Redesigning a minibinder for an acyl carrier protein

The starting design is a helical minibinder of 85 residues that rests its third and fourth helices against an acyl carrier protein from Acidobacteriota. All structures and outcomes here are computed predictions, with no assay behind them.

Target sequence: MLSMDQFKNIVADQLGIDPKRIQPDSHMMNDLGADSLAMVNIIAEVESQLDVEFDDLDFDEVQTVSDAYQKMIEEIS

Starting design: SSESSEAKSFRRTLKKLFRRLREAVEENNPEKEKEVIRELKELVEKSGGTLKRFFKRLLKLAERSNRKDKERIIDFAEKKLERLQ

The two are predicted to dock like this:
């Protein structure tokens, strides 16, 4: 099970930023600087830590941290 | 060790194709880039699990990326493959 705090920590680690900067309404690209390659990396790290495989997950339409988190939760359920 | 001969061959072929992709990008040869990406996609589709999904996402990104971002993606893929050896 993936918590929002776990997700924030993964995002922070992959981007090299303080997790306290990350809020649910933070924009992945515009606020946190997460480009498309960083998004691929974040997905892979979640897969590794939770030992899951996402089938068709991508972040093409994701804007906020909350959007990304909800997409991941939907795929895990 | 415990890894199958097929898995080792798959990784070697992936490494070779990413090297060819780097060469095509450095030569500014878009026709070669498209050809190598096609070969990579075909190889990745024959695999399974986490490696398939990871490289499938990378290749999808590479197809729509400019040259500088393609180089970053190739570097990332090569580092991932070294980690897996």
């Amino acid at each position: 099970m993936l918590s929002m705090d776990q997700f924030k920590n993964i995002v922070a680690d992959q981007l090299g930023i303080d997790p306290k900067r990350i809020q649910p309404d933070s924009h992945m690209m515009n606020d946190l600087g997460a480009d498309s390659l960083a998004m691929v990396n974040i997905i892979a790290e979640v897969e590794s830590q939770l030992d899951v495989e996402f089938d068709d997950l991508d972040f093409d339409e994701v804007q906020t941290v909350s959007d990304a988190y909800q997409k991941m939760i939907e795929e895990i359920s | 060790s415990s890894e199958s001969s097929e898995a080792k061959s798959f990784r070697r072929t992936l490494k070779k194709l990413f090297r060819r992709l780097r060469e095509a990008v450095e030569e500014n040869n878009p026709e070669k880039e498209k050809e190598v990406i096609r070969e990579l996609k075909e190889l990745v589709e024959k695999s399974g699990g986490t490696l398939k999904r990871f490289f499938k996402r990378l290749l999808k990104l590479a197809e729509r990326s400019n040259r500088k971002d393609k180089e970053r993606i190739i570097d990332f893929a090569e580092k991932k493959l070294e980690r897996l050896q």

From the binder's third helix, Phe54, Leu58 and Leu61 cover target Ser36, Val40 and Ala44, while Phe76 on the fourth lies against target Leu37 and Asn41. Around them, binder Arg53, Arg57, Arg64 and Arg72 form salt bridges with target Glu53, Glu47, Asp60 and Asp35, respectively. Each round makes substitutions in the binder and compares the result with the current lead, the best design so far.

The first round changes Arg53, which lies against target Glu53 and pairs with its charge, to Asn. The variant scores above the starting design and becomes the current lead. Asn53 only brushes target Glu47, Glu53, Phe54 and Asp55, but binder Thr50 now settles against target Glu47. The shorter side chain may let this end of the helix sit better, outweighing an exposed salt bridge.

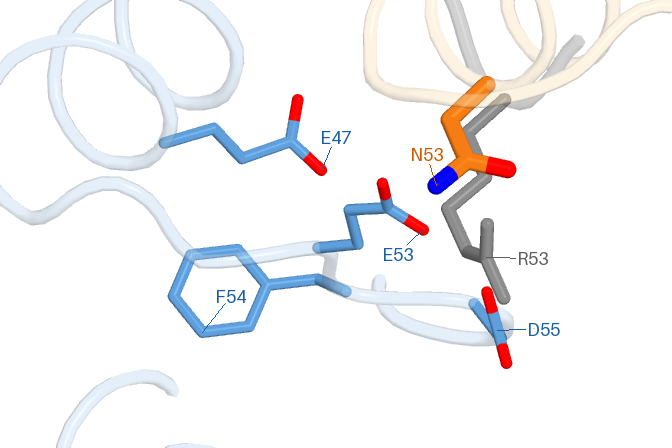
Arg53 to Asn near target Glu47, Glu53, Phe54 and Asp55, with the old side chain gray, the new one orange and target residues blue. In every panel, a dashed line is a polar contact in that particular model; the description keeps to bonds found in a majority of the models.

Round two changes Phe10 to Ile and Glu27 to Ala, both in the first helix and without steady target contact. Predicted binding is about the same, and neither is kept. The new residues also stay clear of the target.

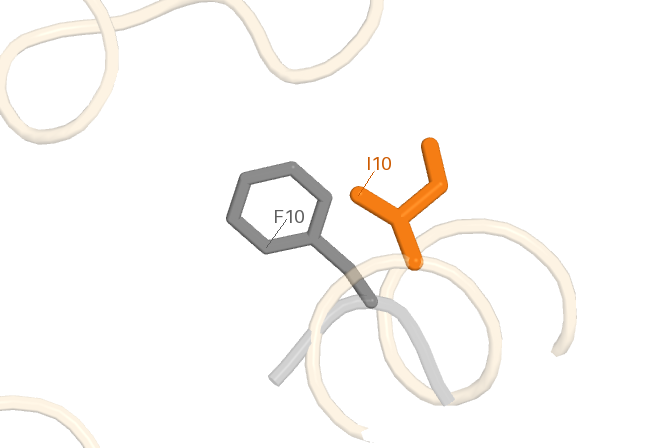
Phe10 to Ile, with no target residue close enough to draw.

Next comes Phe76 to Tyr, where the old ring rests on target Leu37 and Asn41. This scores level with the current lead, so Phe stays. Tyr keeps those contacts and hydrogen bonds to Asn41, but such a bond may only repay the cost of taking polar groups out of water.

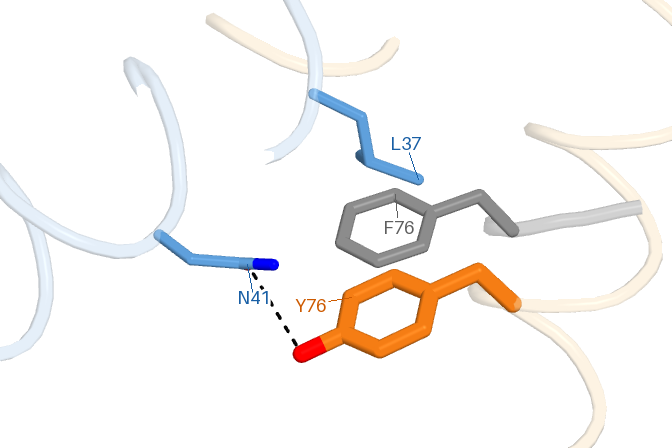
Phe76 to Tyr beside target Leu37 and Asn41.

Round four combines Asn53 to Glu, Arg57 to Glu and Ile73 to Val. Asn53 lightly touches the target around Glu47, and Ile73 grazes target Leu37. Arg57 lies on target Val40 and Ile43, pairs with Glu47 and hydrogen bonds to the backbone of target Phe54 and Leu57. The variant scores far below the current lead and is dropped. It has no reliable placement on the target. Two new carboxylates facing an acidic surface suggest repulsion, though the three effects cannot be separated.

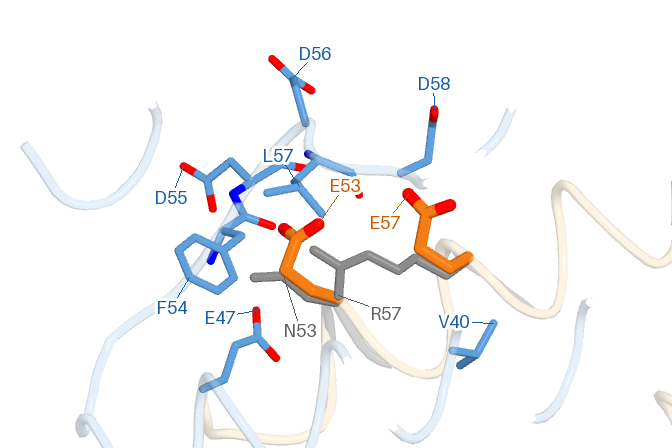
Arg57 to Glu and Asn53 to Glu, overlaid on the earlier pose near target Val40, Glu47, Phe54 and Asp55.

Round five takes Asn53, with its light contacts around target Glu47, to Ala. Binding is predicted to be weaker, and Asn remains. Ala still grazes the target, but binder Thr50 loses target Glu47 and binder Arg57 loses target Val40. The Asn amide may help position its neighbors in a way a methyl group cannot.

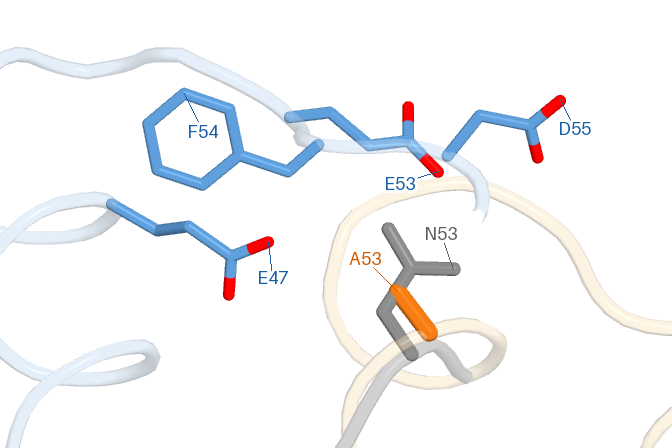
Asn53 to Ala near target Glu47, Glu53, Phe54 and Asp55.

In round six, Thr50, which leans on target Glu47 from the third helix, becomes Gln. Predicted to bind more tightly, this variant takes over as the current lead. Gln50 keeps the contact and adds hydrogen bonds to the backbone of target Glu47 and Val52. Its longer side chain probably reaches groups that Thr could not.

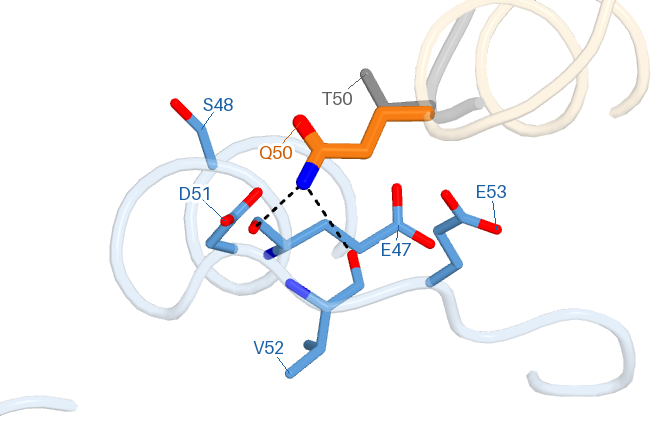
Thr50 to Gln among target Glu47, Ser48, Asp51, Val52 and Glu53.

Round seven pairs Asn53 to Asp, at the rim near target Glu47, with Phe54 to His, where the ring covers target Val40 and Ala44. The pair scores far below the current lead and is discarded. No dependable binding arrangement emerges. Asp brings negative charge toward acidic residues and His puts a polar ring on a hydrophobic patch, so either could be responsible.

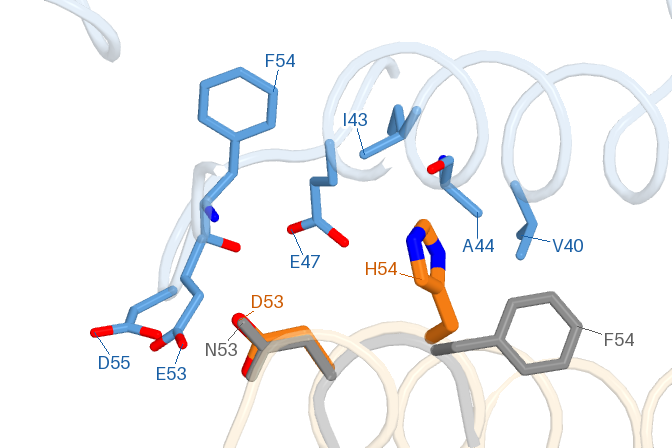
Phe54 to His and Asn53 to Asp, overlaid on the earlier pose near target Val40, Ala44, Glu47 and Glu53.

Round eight changes Phe76, on target Leu37 and Asn41, to Thr, and Leu84, which has no steady target contact, to Met. The variant is predicted to bind far more tightly, and both substitutions enter the current lead. Thr76 touches Leu37 but not Asn41, while Met84 stays off the interface. A smaller residue at 76 may let the fourth helix approach more comfortably, although this round cannot divide the credit.

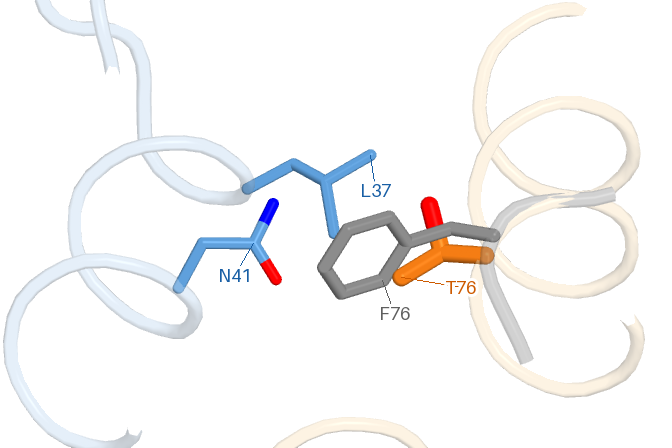
Phe76 to Thr beside target Leu37 and Asn41.

Leu58 to Lys, Arg72 to Lys and Ile73 to Trp make up round nine. Leu58 sits on target Val40, Arg72 pairs with target Asp35, and both Arg72 and Ile73 contact target Leu37. Together they score far below the current lead, and none is kept. The model cannot place this binder with confidence. Burying a charge at 58, crowding at 73 and altering the salt bridge at 72 are all plausible costs.

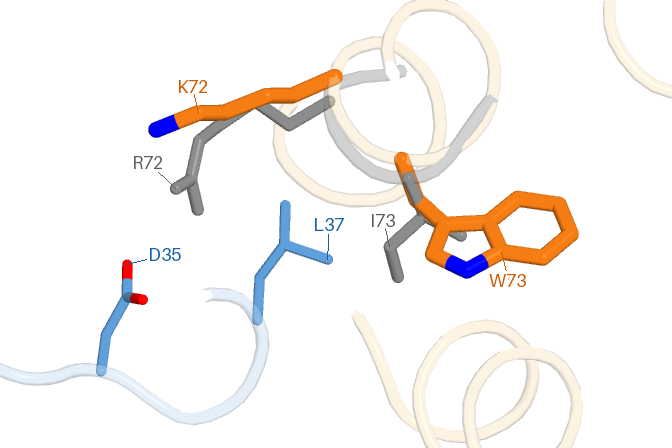
Arg72 to Lys and Ile73 to Trp, overlaid on the earlier pose beside target Asp35 and Leu37.

Round ten changes Val36 to Ile in the second helix and Arg67 to Lys in the fourth, neither in steady contact with the target. The variant scores about even, leaving the current lead in place. Both replacements are conservative and remain off the interface.

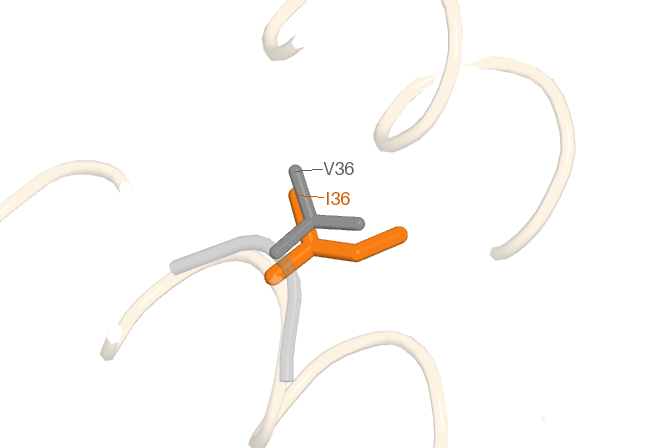
Val36 to Ile, with no target residue close enough to draw.

Round eleven combines Asn53 to Asp with Arg72 to Tyr. By now Asn53 hydrogen bonds to target Glu47, while Arg72 holds target Asp35 and Leu37. Predicted binding is far weaker, and the pair is set aside. The binder finds no convincing position. Asp cannot normally donate a hydrogen bond as Asn does, and Tyr cannot form a salt bridge, so both ends of the interface may suffer.

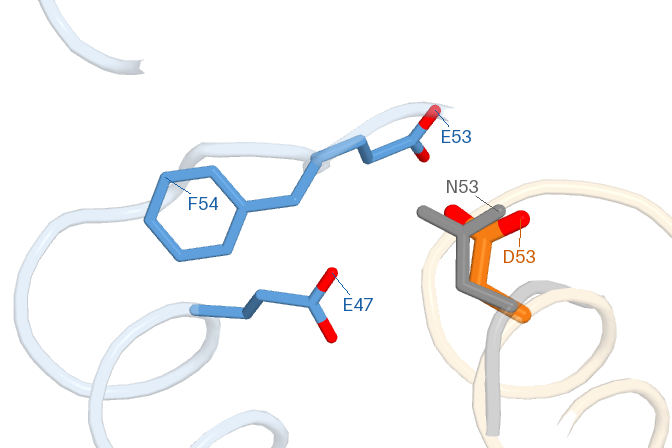
Asn53 to Asp near target Glu47, Glu53 and Phe54.

In round twelve, Lys70, a fourth-helix residue with no steady target contact, becomes Leu. It scores below the current lead and is not adopted. Leu70 makes no steady contact either. Binder Gln50 gains a hydrogen bond to target Asp51, but binder Leu58 and Ile73 lose their packing on target Val40 and Leu37. This suggests an indirect shift whose cause the contacts do not reveal.

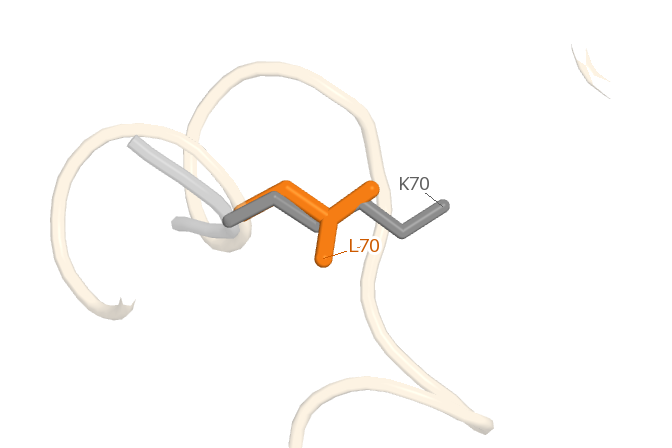
Lys70 to Leu, with no target residue close enough to draw.

Lys68, also clear of the target, changes to Pro in round thirteen. The prediction is essentially unchanged, and Lys stays. Pro68 remains off the interface and is probably tolerated because it lies near the start of the fourth helix, where proline is least disruptive.

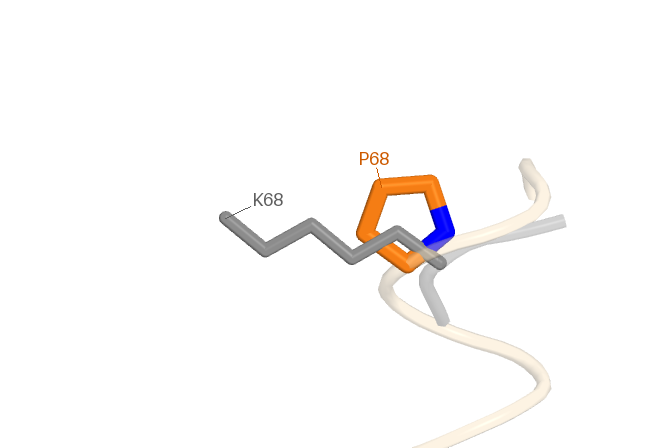
Lys68 to Pro, with no target residue close enough to draw.

Round fourteen changes Leu61, which covers target Ser36 and Leu37, to Gln, and Arg72, the partner of target Asp35 and Leu37, to Val. This variant falls far below the current lead in score and is dropped. Gln61 only skims target Ser36, Val40 and Asp60, and Val72 keeps Leu37 but loses the salt bridge. Looser packing and the missing charge pair may both contribute.

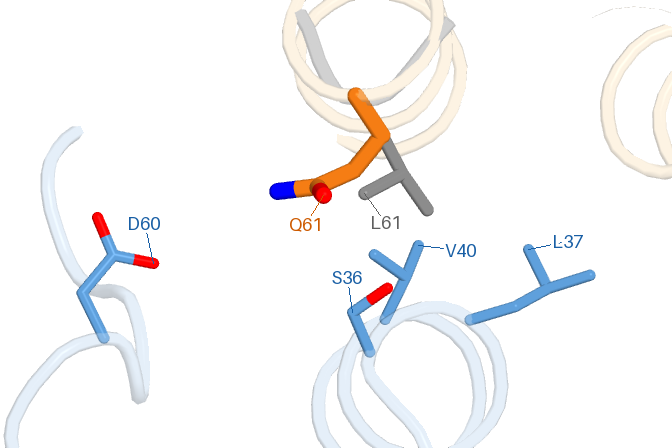
Leu61 to Gln near target Ser36, Leu37, Val40 and Asp60.

Round fifteen takes Asn53, hydrogen bonded to target Glu47, to Gly, and Arg64, paired with target Asp60, to Leu. The variant is predicted to bind more weakly, so both old residues stay. Neither replacement holds a steady contact. The lost polar links are a likely reason, and glycine may also loosen the helix.

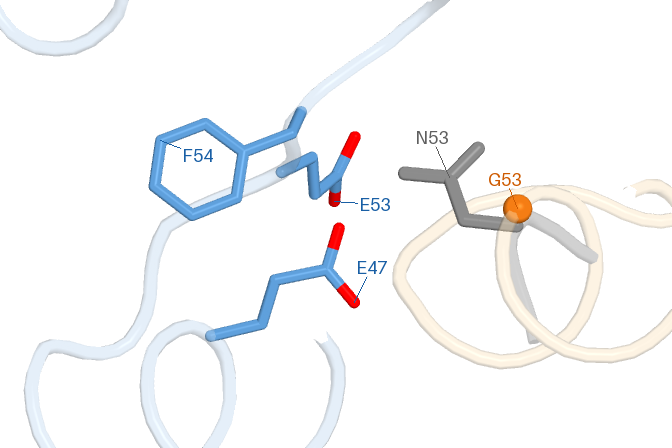
Asn53 to Gly near target Glu47, Glu53 and Phe54.

In round sixteen, Thr76, resting on target Leu37, becomes Met. Met scores below Thr and is not kept. It reaches target Asn41 as well as Leu37, as Phe and Tyr did, so more contact need not help. With Met84 present in both designs, this comparison supports a preference for a compact side chain at 76.

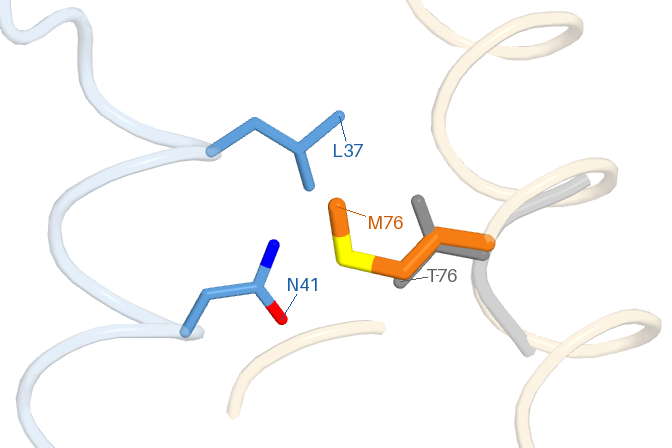
Thr76 to Met beside target Leu37 and Asn41.

Round seventeen changes Ser47 to Met and Asn66 to Asp, both in loops, and Asp69 to Met in the fourth helix. None of the old residues touches the target steadily. The trio scores above the current lead and is carried forward. Only Met69 gains a contact, against target Leu37. Replacing an acid near target Asp35 with a hydrophobic side chain could explain the gain, but the loop substitutions may contribute.

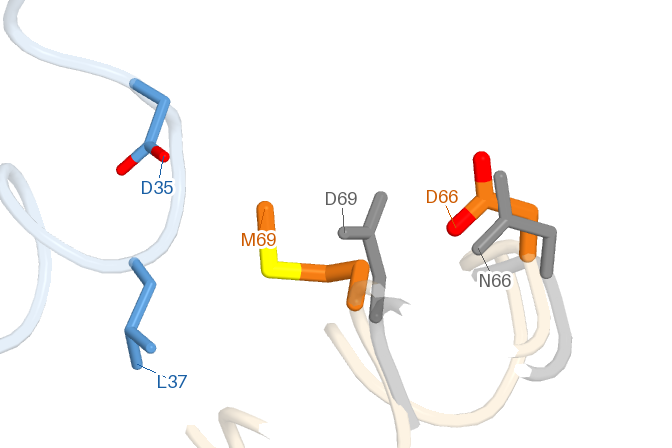
Asp69 to Met and Asn66 to Asp, with target Asp35 and Leu37.

Round eighteen changes Ile73, now just grazing target Leu37, to Phe. Binding is predicted to be far weaker, and Ile is retained. Phe73 lies against Leu37 and binder Asn53 gains a hydrogen bond to target Asp55, but binder Leu61 and Met69 both lose Leu37. The ring appears to displace its neighbors, consistent with the crowding suspected for Trp here.

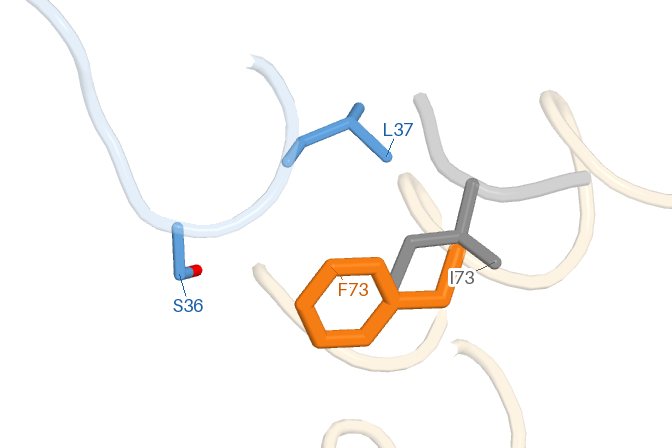
Ile73 to Phe beside target Ser36 and Leu37.

Round nineteen changes Met69, on target Leu37, to Leu. The two score about alike, so Met stays. Leu makes the same contact, suggesting that either aliphatic side chain serves.

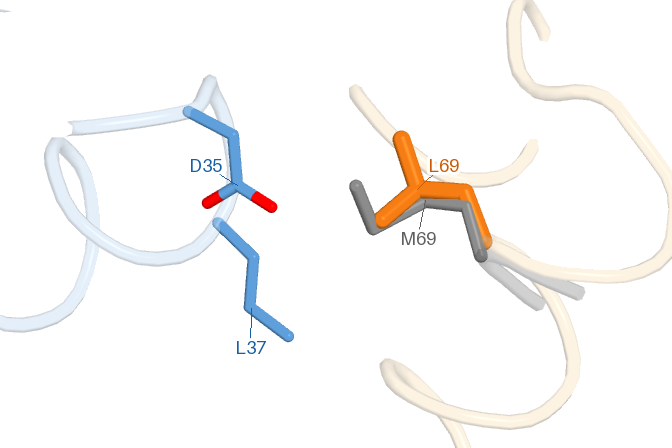
Met69 to Leu beside target Asp35 and Leu37.

The best design overall is the one from round seventeen, carrying Met47, Gln50, Asn53, Asp66, Met69, Thr76 and Met84. It scores far above the starting design, and its interface is predicted with confidence.

Final design: SSESSEAKSFRRTLKKLFRRLREAVEENNPEKEKEVIRELKELVEKMGGQLKNFFKRLLKLAERSDRKMKERIIDTAEKKLERMQ

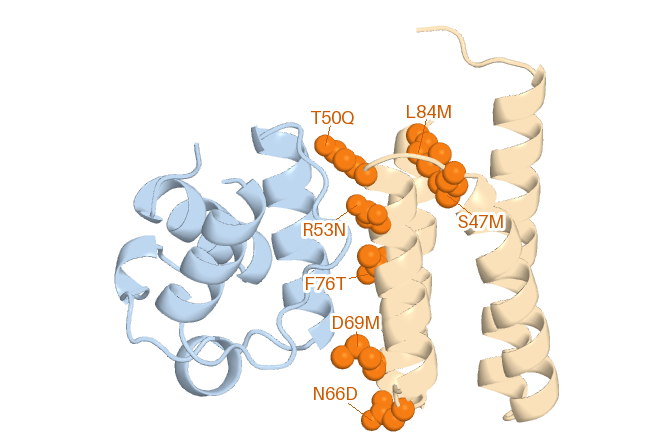
The final complex, with the target pale blue, the binder pale orange and side chains that differ from the start as orange spheres.

For this target, the predictions favor a closely fitted hydrophobic center. Binder Phe54 and Leu58 cover target Val40, with Phe54 extending to Ala44, while binder Leu61, Met or Leu at 69, and a compact Thr76 gather around target Leu37. At the acidic rim, they favor keeping binder Arg57, Arg64 and Arg72 opposite target Glu47, Asp60 and Asp35, with neutral amides, Gln50 and Asn53, hydrogen bonding at and around target Glu47.

The predictions disfavor Phe at binder position 73, Met at 76, Ala at 53 and Leu at 70. Acids at 53 or 57, polar residues at 54, 58 or 61, and replacements for Arg64 or Arg72 also look best avoided, though these were tested only in combinations. An added contact is not enough to improve predicted binding, especially when it costs the packing around target Leu37 and Val40.